# Designing a nanobody against BamE

The target is outer membrane protein assembly factor BamE from Sphingomonadales, and the sequence used here may represent just one domain of it. The site centres on a short helical stretch, together with nearby strands and loops, one of which carries two consecutive prolines.

Target sequence: MGLLVVFLASTITYGFKTGHLPVRPFDSDRWKRVERVDDHARIRMIEHLLWSGKLDGLSRGELVALLGPPSDTAYFREHDYVYRLGDERSLFSIDSEWLVLDVDASGRVSRYEVVRD

The binder is a nanobody, a single antibody domain whose framework supports three variable loops, CDR1 to CDR3.

Starting sequence: EVQLVESGGGQVETGGSLRLSCQASGSISSIIVMAWFRQRPGKEREFVATIDSSSGGTTYGSSVKGRFTISRDNAKSTVYLQMNSLKPEDTAVYYCYALGRSYSSWGQGTQVTVSS

The predicted pose of the binder on its target:
């Protein structure tokens, strides 16, 4: 009951916020081949990536292998690594969504979340 | 913060081997991960291999796993990419990459051309 309901509710809520209801499976190669800021590939994959647990406990090298180089940005400097996901769909906003990650004392991913600028 | 210089590129026949080198200079103690990326003609830059500077742990892209090996020589501040069983689709500019805590650095790239 709880886990399946949480999946459905989260998928609907995330799709409503981003304007994308269907999510797609995470694909590391496709994630790393994002060519333009208006490419929505990362936005569509992020929910599955978060639920998959693939980010849990990654070393820095494993993170680069999975997601590629972190984005070059001044945003969210309080976090260890930042990846641009794409623009939020809005009638009056060009805000971006970002994946931020922090590592623990051993250098392994311990916390991550999606944030807006 | 660090400078990266690749070498060892060139032309080779299908099935052949090459070894690329990437020598780091500058604040080399700050490097956490070294990696190789490549850009094939008409494609975006893609991941090839990583090596963790402290643990030595390695990770490979699916298209090169089993054929390429990343290694390091800490005394020379150099990372290598041994490329075996080369195919025409391995033709690309290969870039060395270094990740520090607060920076990313790229080398200039070295051309690898695999002839059929």
């Amino acid at each position: 009951m709880g886990l399946l309901v949480v999946f459905l509710a989260s998928t609907i809520t995330y799709g409503f916020k981003t304007g994308h209801l269907p999510v797609r499976p995470f694909d590391s190669d496709r994630w790393k081949r994002v060519e333009r800021v208006d490419d929505h590939a990362r936005i569509r994959m992020i929910e599955h990536l978060l639920w998959s647990g693939k980010l849990d406990g990654l070393s820095r090298g494993e993170l680069v292998a999975l997601l590629g180089p972190p984005s070059d940005t001044a945003y969210f400097r309080e976090h260890d690594y930042v990846y641009r996901l794409g623009d939020e769909r809005s009638l009056f906003s060009i805000d971006s969504e970002w994946l931020v990650l922090d590592v623990d004392a051993s250098g392994r991913v311990s916390r991550y979340e999606v944030v807006r600028d | 913060e660090v400078q990266l210089v690749e070498s060892g590129g060139g032309q080779v026949e299908t099935g052949g081997s090459l070894r690329l080198s990437c020598q780091a200079s500058g604040s080399i103690s700050s490097i956490i991960v070294m990696a190789w990326f490549r850009q094939r003609p008409g494609k975006e830059r893609e991941f090839v291999a990583t090596i963790d500077s402290s643990s030595g742990g390695t990770t490979y892209g699916s298209s090169v796993k089993g054929r390429f090996t990343i290694s390091r020589d800490n005394a020379k501040s150099t990372v290598y990419l041994q490329m075996n069983s080369l195919k025409p689709e391995d033709t690309a500019v290969y870039y060395c990459y270094a990740l520090g805590r607060s920076y990313s650095s790229w080398g200039q790239g070295t051309q690898v051309t695999v002839s059929s």

Residues are numbered sequentially along each chain, without an antibody numbering scheme. All structures and outcomes here come from computation, and none reflects a measured affinity.

At the start, the binder's CDR1 and CDR2 lie against the target's helical residues Arg60, Gly61, Val64 and Ala65. CDR3 reaches the target's Pro69 and Pro70, and several framework residues also make contact. Each variant is compared with its parent, the best design up to that point.

1. Problem: What does p.Arg101Tyr do in CDR3? Solution: Computed binding goes down sharply. The binder's Arg101 forms a salt bridge with the target's Asp80, although it also sits near the positive Arg60. With tyrosine, the model finds no reliable placement for the binder. Losing the salt bridge may cost more than relieving the repulsion gains, and arginine stays.

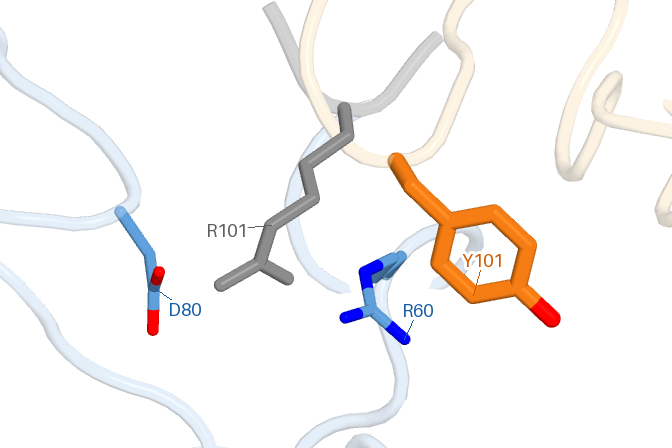
The replacement p.Arg101Tyr beside target Arg60 and Asp80, with the old side chain in gray, the new one in orange and target residues in blue. Each close-up shows one of several predicted models, with close polar atoms joined by dashes; only those that persist from model to model count as bonds in the text.

2. Problem: How does p.Thr50Tyr fare in CDR2? Solution: The variant ranks far lower and is dropped. The binder's Thr50 rests against the target's Val64 and Ala65, whereas the tyrosine version has no dependable bound arrangement. A large ring probably cannot fit where a compact side chain already meets the helix.

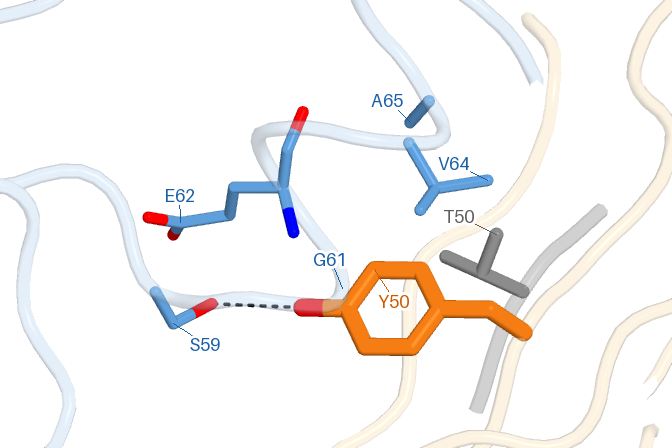
A view of p.Thr50Tyr with target Gly61, Val64 and Ala65.

3. Problem: What happens when p.Val33Trp in CDR1 is paired with p.Thr59Ser in CDR2? Solution: The pair is predicted to be very harmful. In the parent, Val33 lies against the target's Arg60 and Gly61, and Thr59 meets its Ala65. The variant cannot be placed with confidence. Crowding by tryptophan is plausible, but the two effects are not separated, and neither replacement is kept.

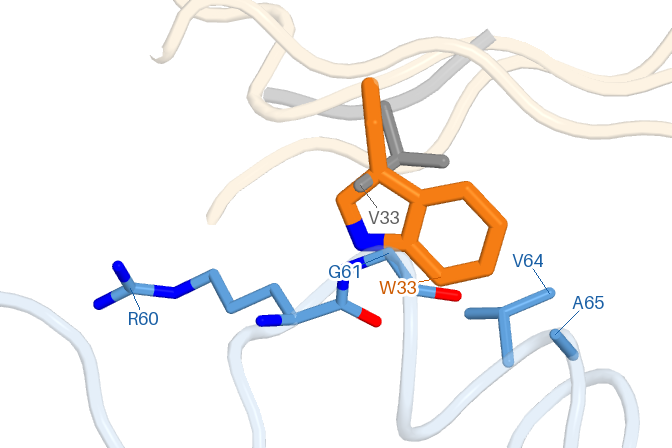
The replacement p.Val33Trp, laid onto the parent's pose, near target Arg60, Gly61, Val64 and Ala65.

4. Problem: What follows from lengthening a CDR2 acid with p.Asp52Glu? Solution: Computed binding goes up. The binder's Asp52 only grazes the target's Gly61. Glu52 settles against that glycine and hydrogen bonds both to its backbone and to the target's Ser59. The charge is unchanged, so the extra methylene probably supplies the reach needed for these bonds. This variant becomes the parent.

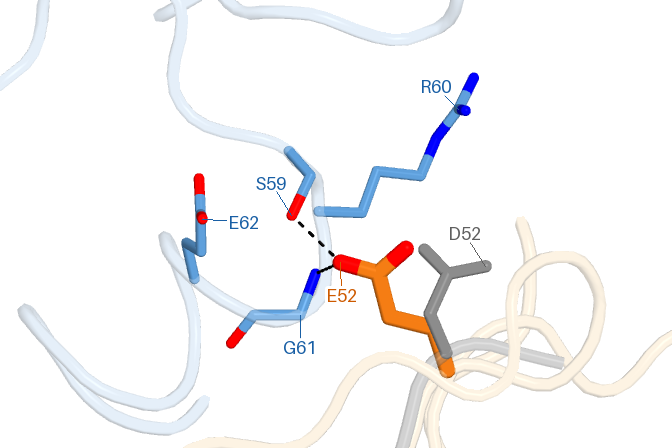
The replacement p.Asp52Glu alongside target Ser59, Arg60, Gly61 and Glu62.

5. Problem: How does the new parent respond to p.Thr50Phe in CDR2? Solution: It becomes much less likely to bind, by the model. Threonine's contacts with the target's Val64 and Ala65 give way to an uncertain complex. Phenylalanine lacks tyrosine's hydroxyl yet fares similarly, which points to the ring's bulk as the difficulty. Thr50 stays.

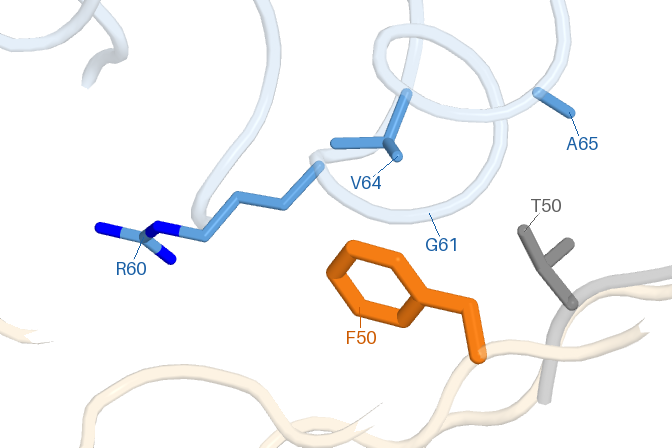
A close-up of p.Thr50Phe with target Arg60, Gly61, Val64 and Ala65.

6. Problem: What comes of combining p.Ile32Glu in CDR1 with p.Gly57Arg in CDR2? Solution: The variant ranks higher, and both replacements carry forward. Glu32 keeps isoleucine's contact with the target's Arg60 and adds a hydrogen bond to its Tyr81. Gly57 has no stable contact, while Arg57 sits near the target's Arg108, a pairing of like charges that would normally be unfavorable. The new bond may contribute, but neither replacement can be credited alone.

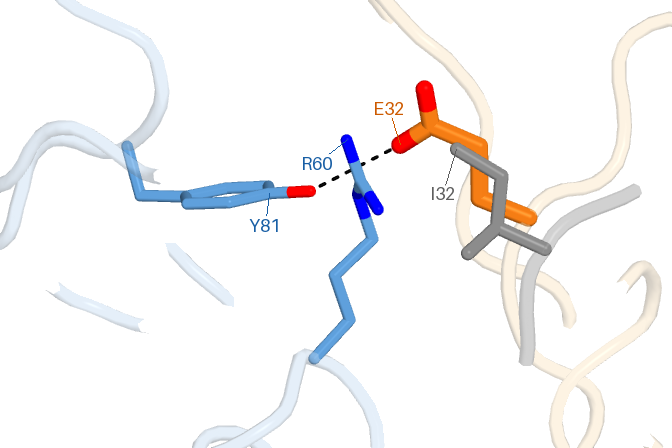
The replacement p.Ile32Glu next to target Arg60 and Tyr81.

7. Problem: What is the effect of p.Glu32Gln in CDR1 with p.Tyr97His in CDR3? Solution: The variant is far inferior by the score. Gln32 still meets the target's Arg60 and bonds to its Tyr81, and His97, like tyrosine, lies against the target's Pro69. The binder's Arg101 even regains the salt bridge to target Asp80, which the parent has lost. These contacts do not explain the drop. The parent stands.

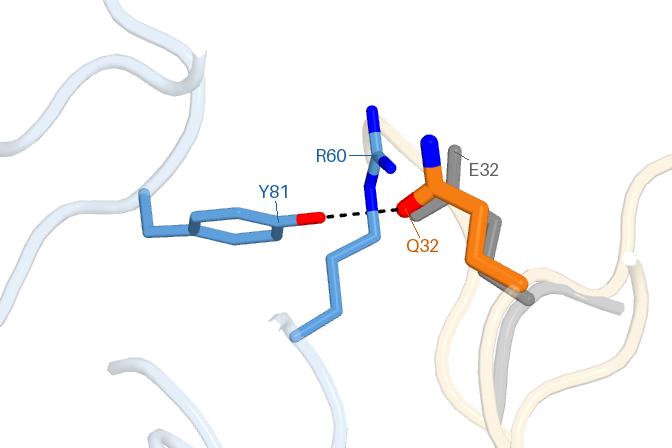
A view of p.Glu32Gln with target Arg60 and Tyr81.

8. Problem: How do p.Arg57Gln and p.Thr59Ser act together in CDR2? Solution: Computed binding is about unchanged. Gln57 trades arginine's proximity to the target's Arg108 for a hydrogen bond with its Glu62. Meanwhile, Ser59 only brushes the target's Ala65, where threonine makes fuller contact, and the binder's Glu32 loses its bond to target Tyr81. Gains and losses may cancel, and the parent is retained.

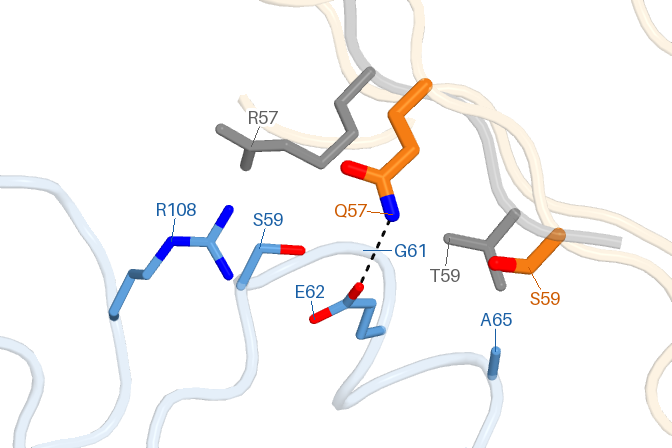
The replacements p.Arg57Gln and p.Thr59Ser near target Glu62, Ala65 and Arg108.

9. Problem: What does p.Tyr97Gly do in CDR3? Solution: This replacement is predicted to be strongly harmful. The binder's Tyr97 covers the target's Pro69, and with glycine no convincing complex emerges. Aromatic rings often stack well on proline, so the lost surface is a likely cause, perhaps along with a more flexible backbone. Tyrosine stays.

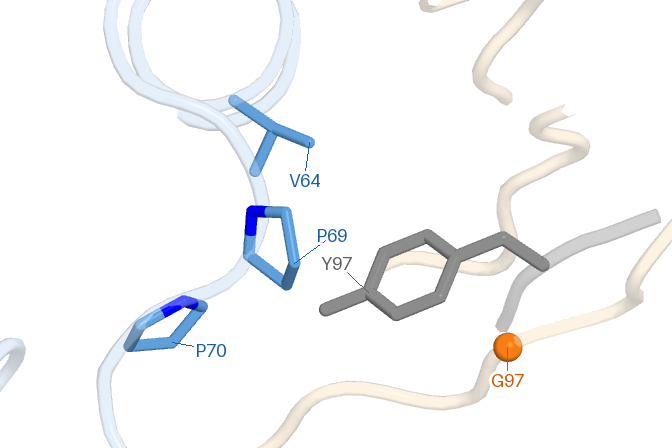
The replacement p.Tyr97Gly beside target Val64, Pro69 and Pro70.

10. Problem: Where does p.Arg57Trp in CDR2 leave the design? Solution: It ranks lower, so arginine remains. Tryptophan removes the positive charge near the target's Arg108 but makes only glancing contact with its Glu62. Elsewhere, the binder's Glu44 gains contact with target Glu35. A large, mostly nonpolar ring seems poorly suited to the charged surroundings of position 57.

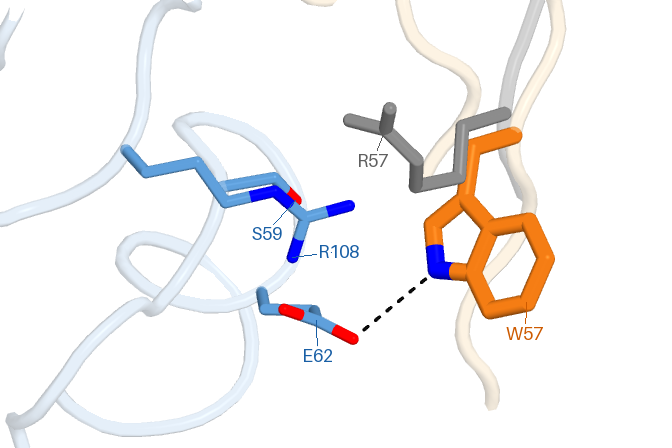
A close-up of p.Arg57Trp with target Ser59, Glu62 and Arg108.

11. Problem: What happens with p.Tyr97Phe and p.Ser104Ala, both in CDR3? Solution: Computed binding goes down. Phe97 preserves the contact with the target's Pro69 and adds one with its Val64, while Ala104 loses serine's faint touch on target Pro70. Each replacement removes a hydroxyl, but the contacts offer no clear explanation, and either could be responsible. Both are set aside.

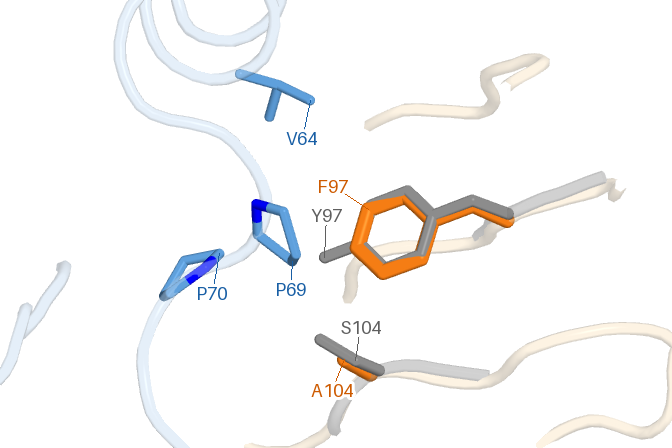
The replacements p.Tyr97Phe and p.Ser104Ala with target Val64, Pro69 and Pro70.

12. Problem: How does p.Arg57Lys fare in CDR2? Solution: It ranks about level with the parent. Where arginine sits near the target's Arg108, lysine lies against its Glu62 and forms a salt bridge. The binder's Tyr97 also picks up target Val64, but Glu32 loses its hydrogen bond to target Tyr81. A new salt bridge need not bring a net gain, and the parent is unchanged.

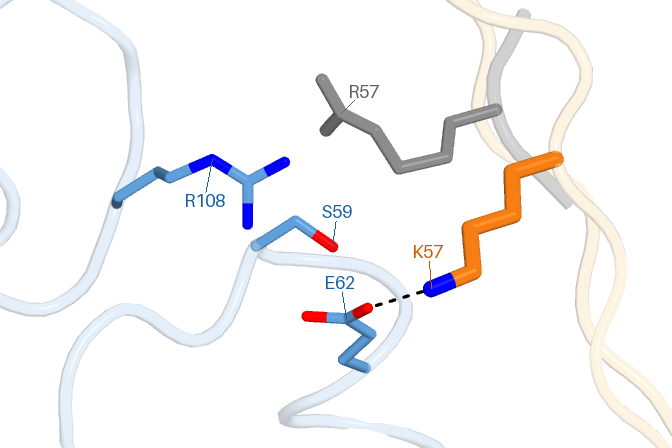
The replacement p.Arg57Lys among target Ser59, Glu62 and Arg108.

13. Problem: What is the effect of p.Glu32Leu in CDR1? Solution: The variant is superior by the score and becomes the parent. Leu32 stays against the target's Arg60 but gives up glutamate's hydrogen bond to Tyr81, while the binder's Tyr97 gains contact with target Val64. Arginine has a hydrocarbon stem beneath its charged tip, and leucine may suit that surface while avoiding the cost of partly burying an acid.

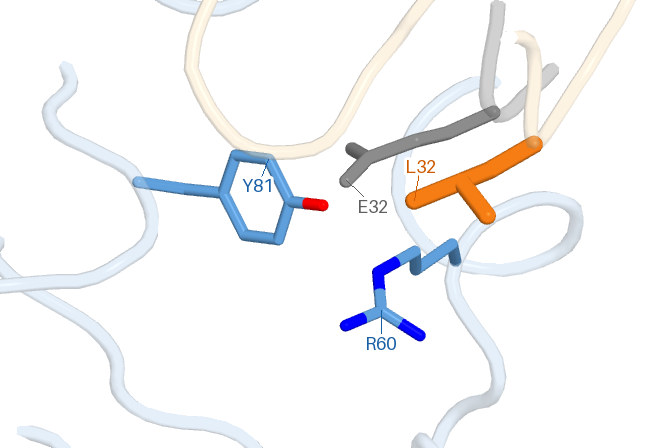
A view of p.Glu32Leu beside target Arg60 and Tyr81.

14. Problem: What follows from p.Ser102Ala in CDR3? Solution: The replacement is predicted to be harmless, with no clear benefit. Neither serine nor alanine makes a lasting contact with the target, which probably explains why the hydroxyl matters so little. The parent keeps Ser102.

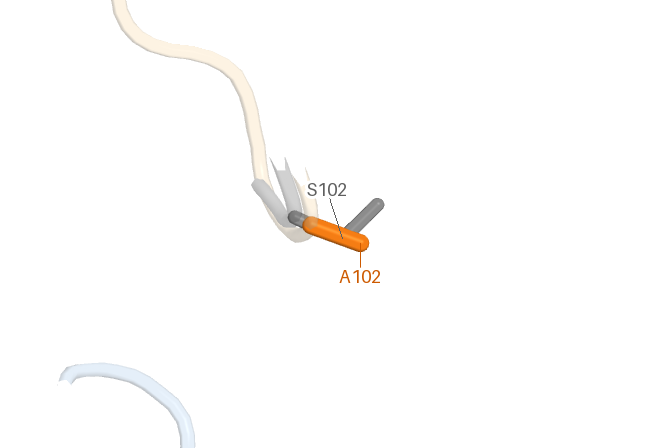
The replacement p.Ser102Ala, with no target residue near enough to be drawn.

15. Problem: What comes of p.Thr50Ser in CDR2 with p.Ser104Thr in CDR3? Solution: Computed binding goes down steeply. The parent's Thr50 presses on the target's Val64, whereas Ser50 merely skims its Gly61, and the binder's Tyr97 loses Val64 too. Position 104 touches target Pro70 lightly with either side chain. Looser packing around Val64 is a reasonable suspect, although neither replacement is tested alone. The pair is discarded.

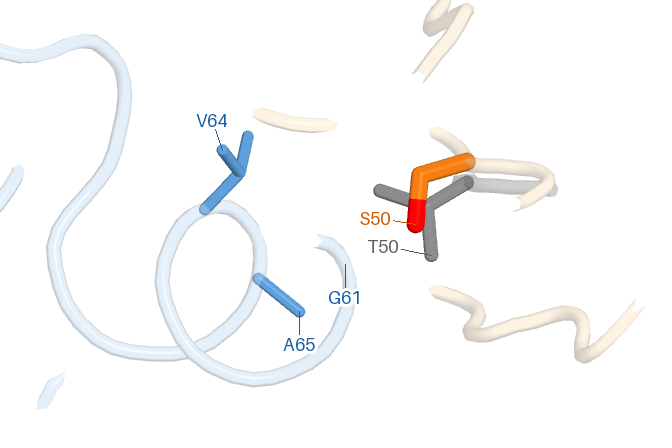
A close-up of p.Thr50Ser with target Gly61, Val64 and Ala65.

16. Problem: How does the design respond to p.Val33His in CDR1? Solution: It is far less likely to bind, by the model. Valine fits against the target's Arg60 and Gly61, but histidine leaves the binder without a trustworthy position. As with the earlier variant containing Trp33, a ring may be too large so close to the helix backbone. Valine stays.

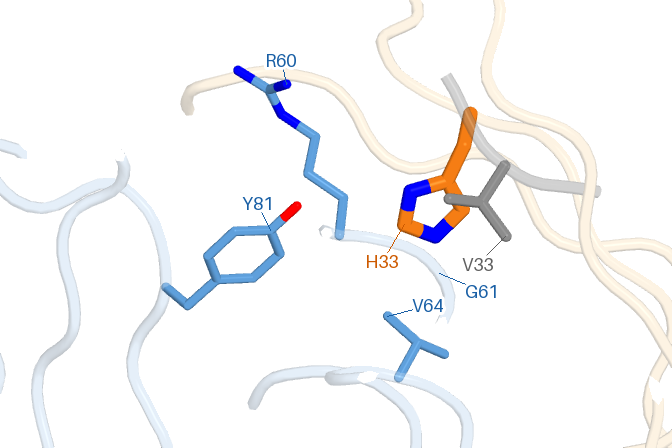
The replacement p.Val33His near target Arg60, Gly61, Val64 and Tyr81.

17. Problem: What do p.Glu52Asn in CDR2 and p.Gly100Ser in CDR3 do together? Solution: The variant ranks much lower and is not kept. Asn52 loses glutamate's hydrogen bonds to the target's Ser59 and Gly61 and holds no steady contact. Ser100 also loses glycine's marginal contact with target Tyr81. Asparagine, like aspartate, may be too short, though a contribution from Ser100 cannot be excluded.

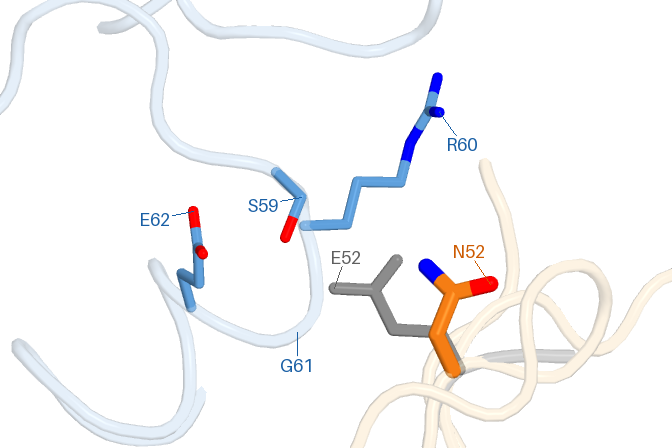
A view of p.Glu52Asn with target Ser59, Arg60, Gly61 and Glu62.

The best design overall is variant 13, which differs from the start by p.Ile32Leu, p.Asp52Glu and p.Gly57Arg. It ranks far higher than the starting nanobody, and its interface is predicted with moderate confidence.

Final sequence: EVQLVESGGGQVETGGSLRLSCQASGSISSILVMAWFRQRPGKEREFVATIESSSGRTTYGSSVKGRFTISRDNAKSTVYLQMNSLKPEDTAVYYCYALGRSYSSWGQGTQVTVSS

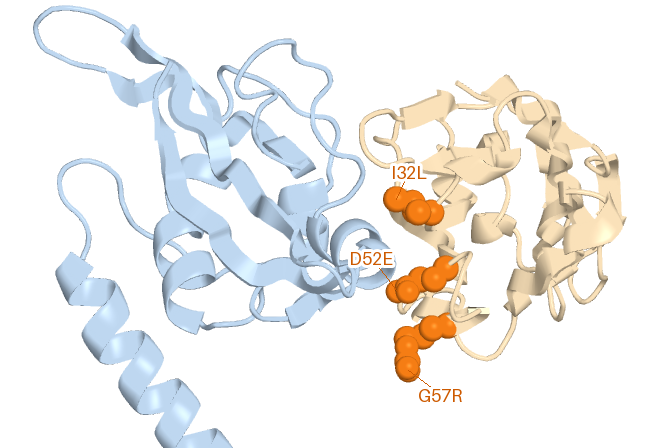
The whole final complex, with the target in pale blue, the binder in pale orange and the side chains that differ from the start as orange spheres.

Against this target, the predictions favor a close fit to the helix, using compact side chains. The binder's Val33 meets the target's Arg60 and Gly61, and its Thr50 meets target Val64. Next to these, binder position 52 does best with glutamate, apparently because it can reach the target's Ser59 and the backbone of Gly61. At binder position 32, nonpolar leucine is preferred to glutamate, even beside the target's positive Arg60.

The predictions also favor keeping the binder's Tyr97 over the target's Val64 and Pro69. Framework residues Phe37 and Trp106 help cover that proline, Phe47 meets target Lys32 and Ala65, and CDR3's Leu99 meets target Pro70 and Tyr81, although these four are never varied. Arginine is preferred to tyrosine at binder position 101 in the starting design, but its salt bridge is absent from the final model. Binder position 57 seems to accept long polar side chains: arginine, lysine and, alongside Ser59, glutamine rank about equally.

The changes to avoid, by the model, are rings at binder positions 33 and 50, tryptophan at 57 and glycine at 97. Serine at 50, asparagine at 52 and other rings at 97 also warrant caution, though that evidence comes only from paired replacements. Overall, the predictions favor side chains of fitting size and reach more consistently than they reward an added salt bridge.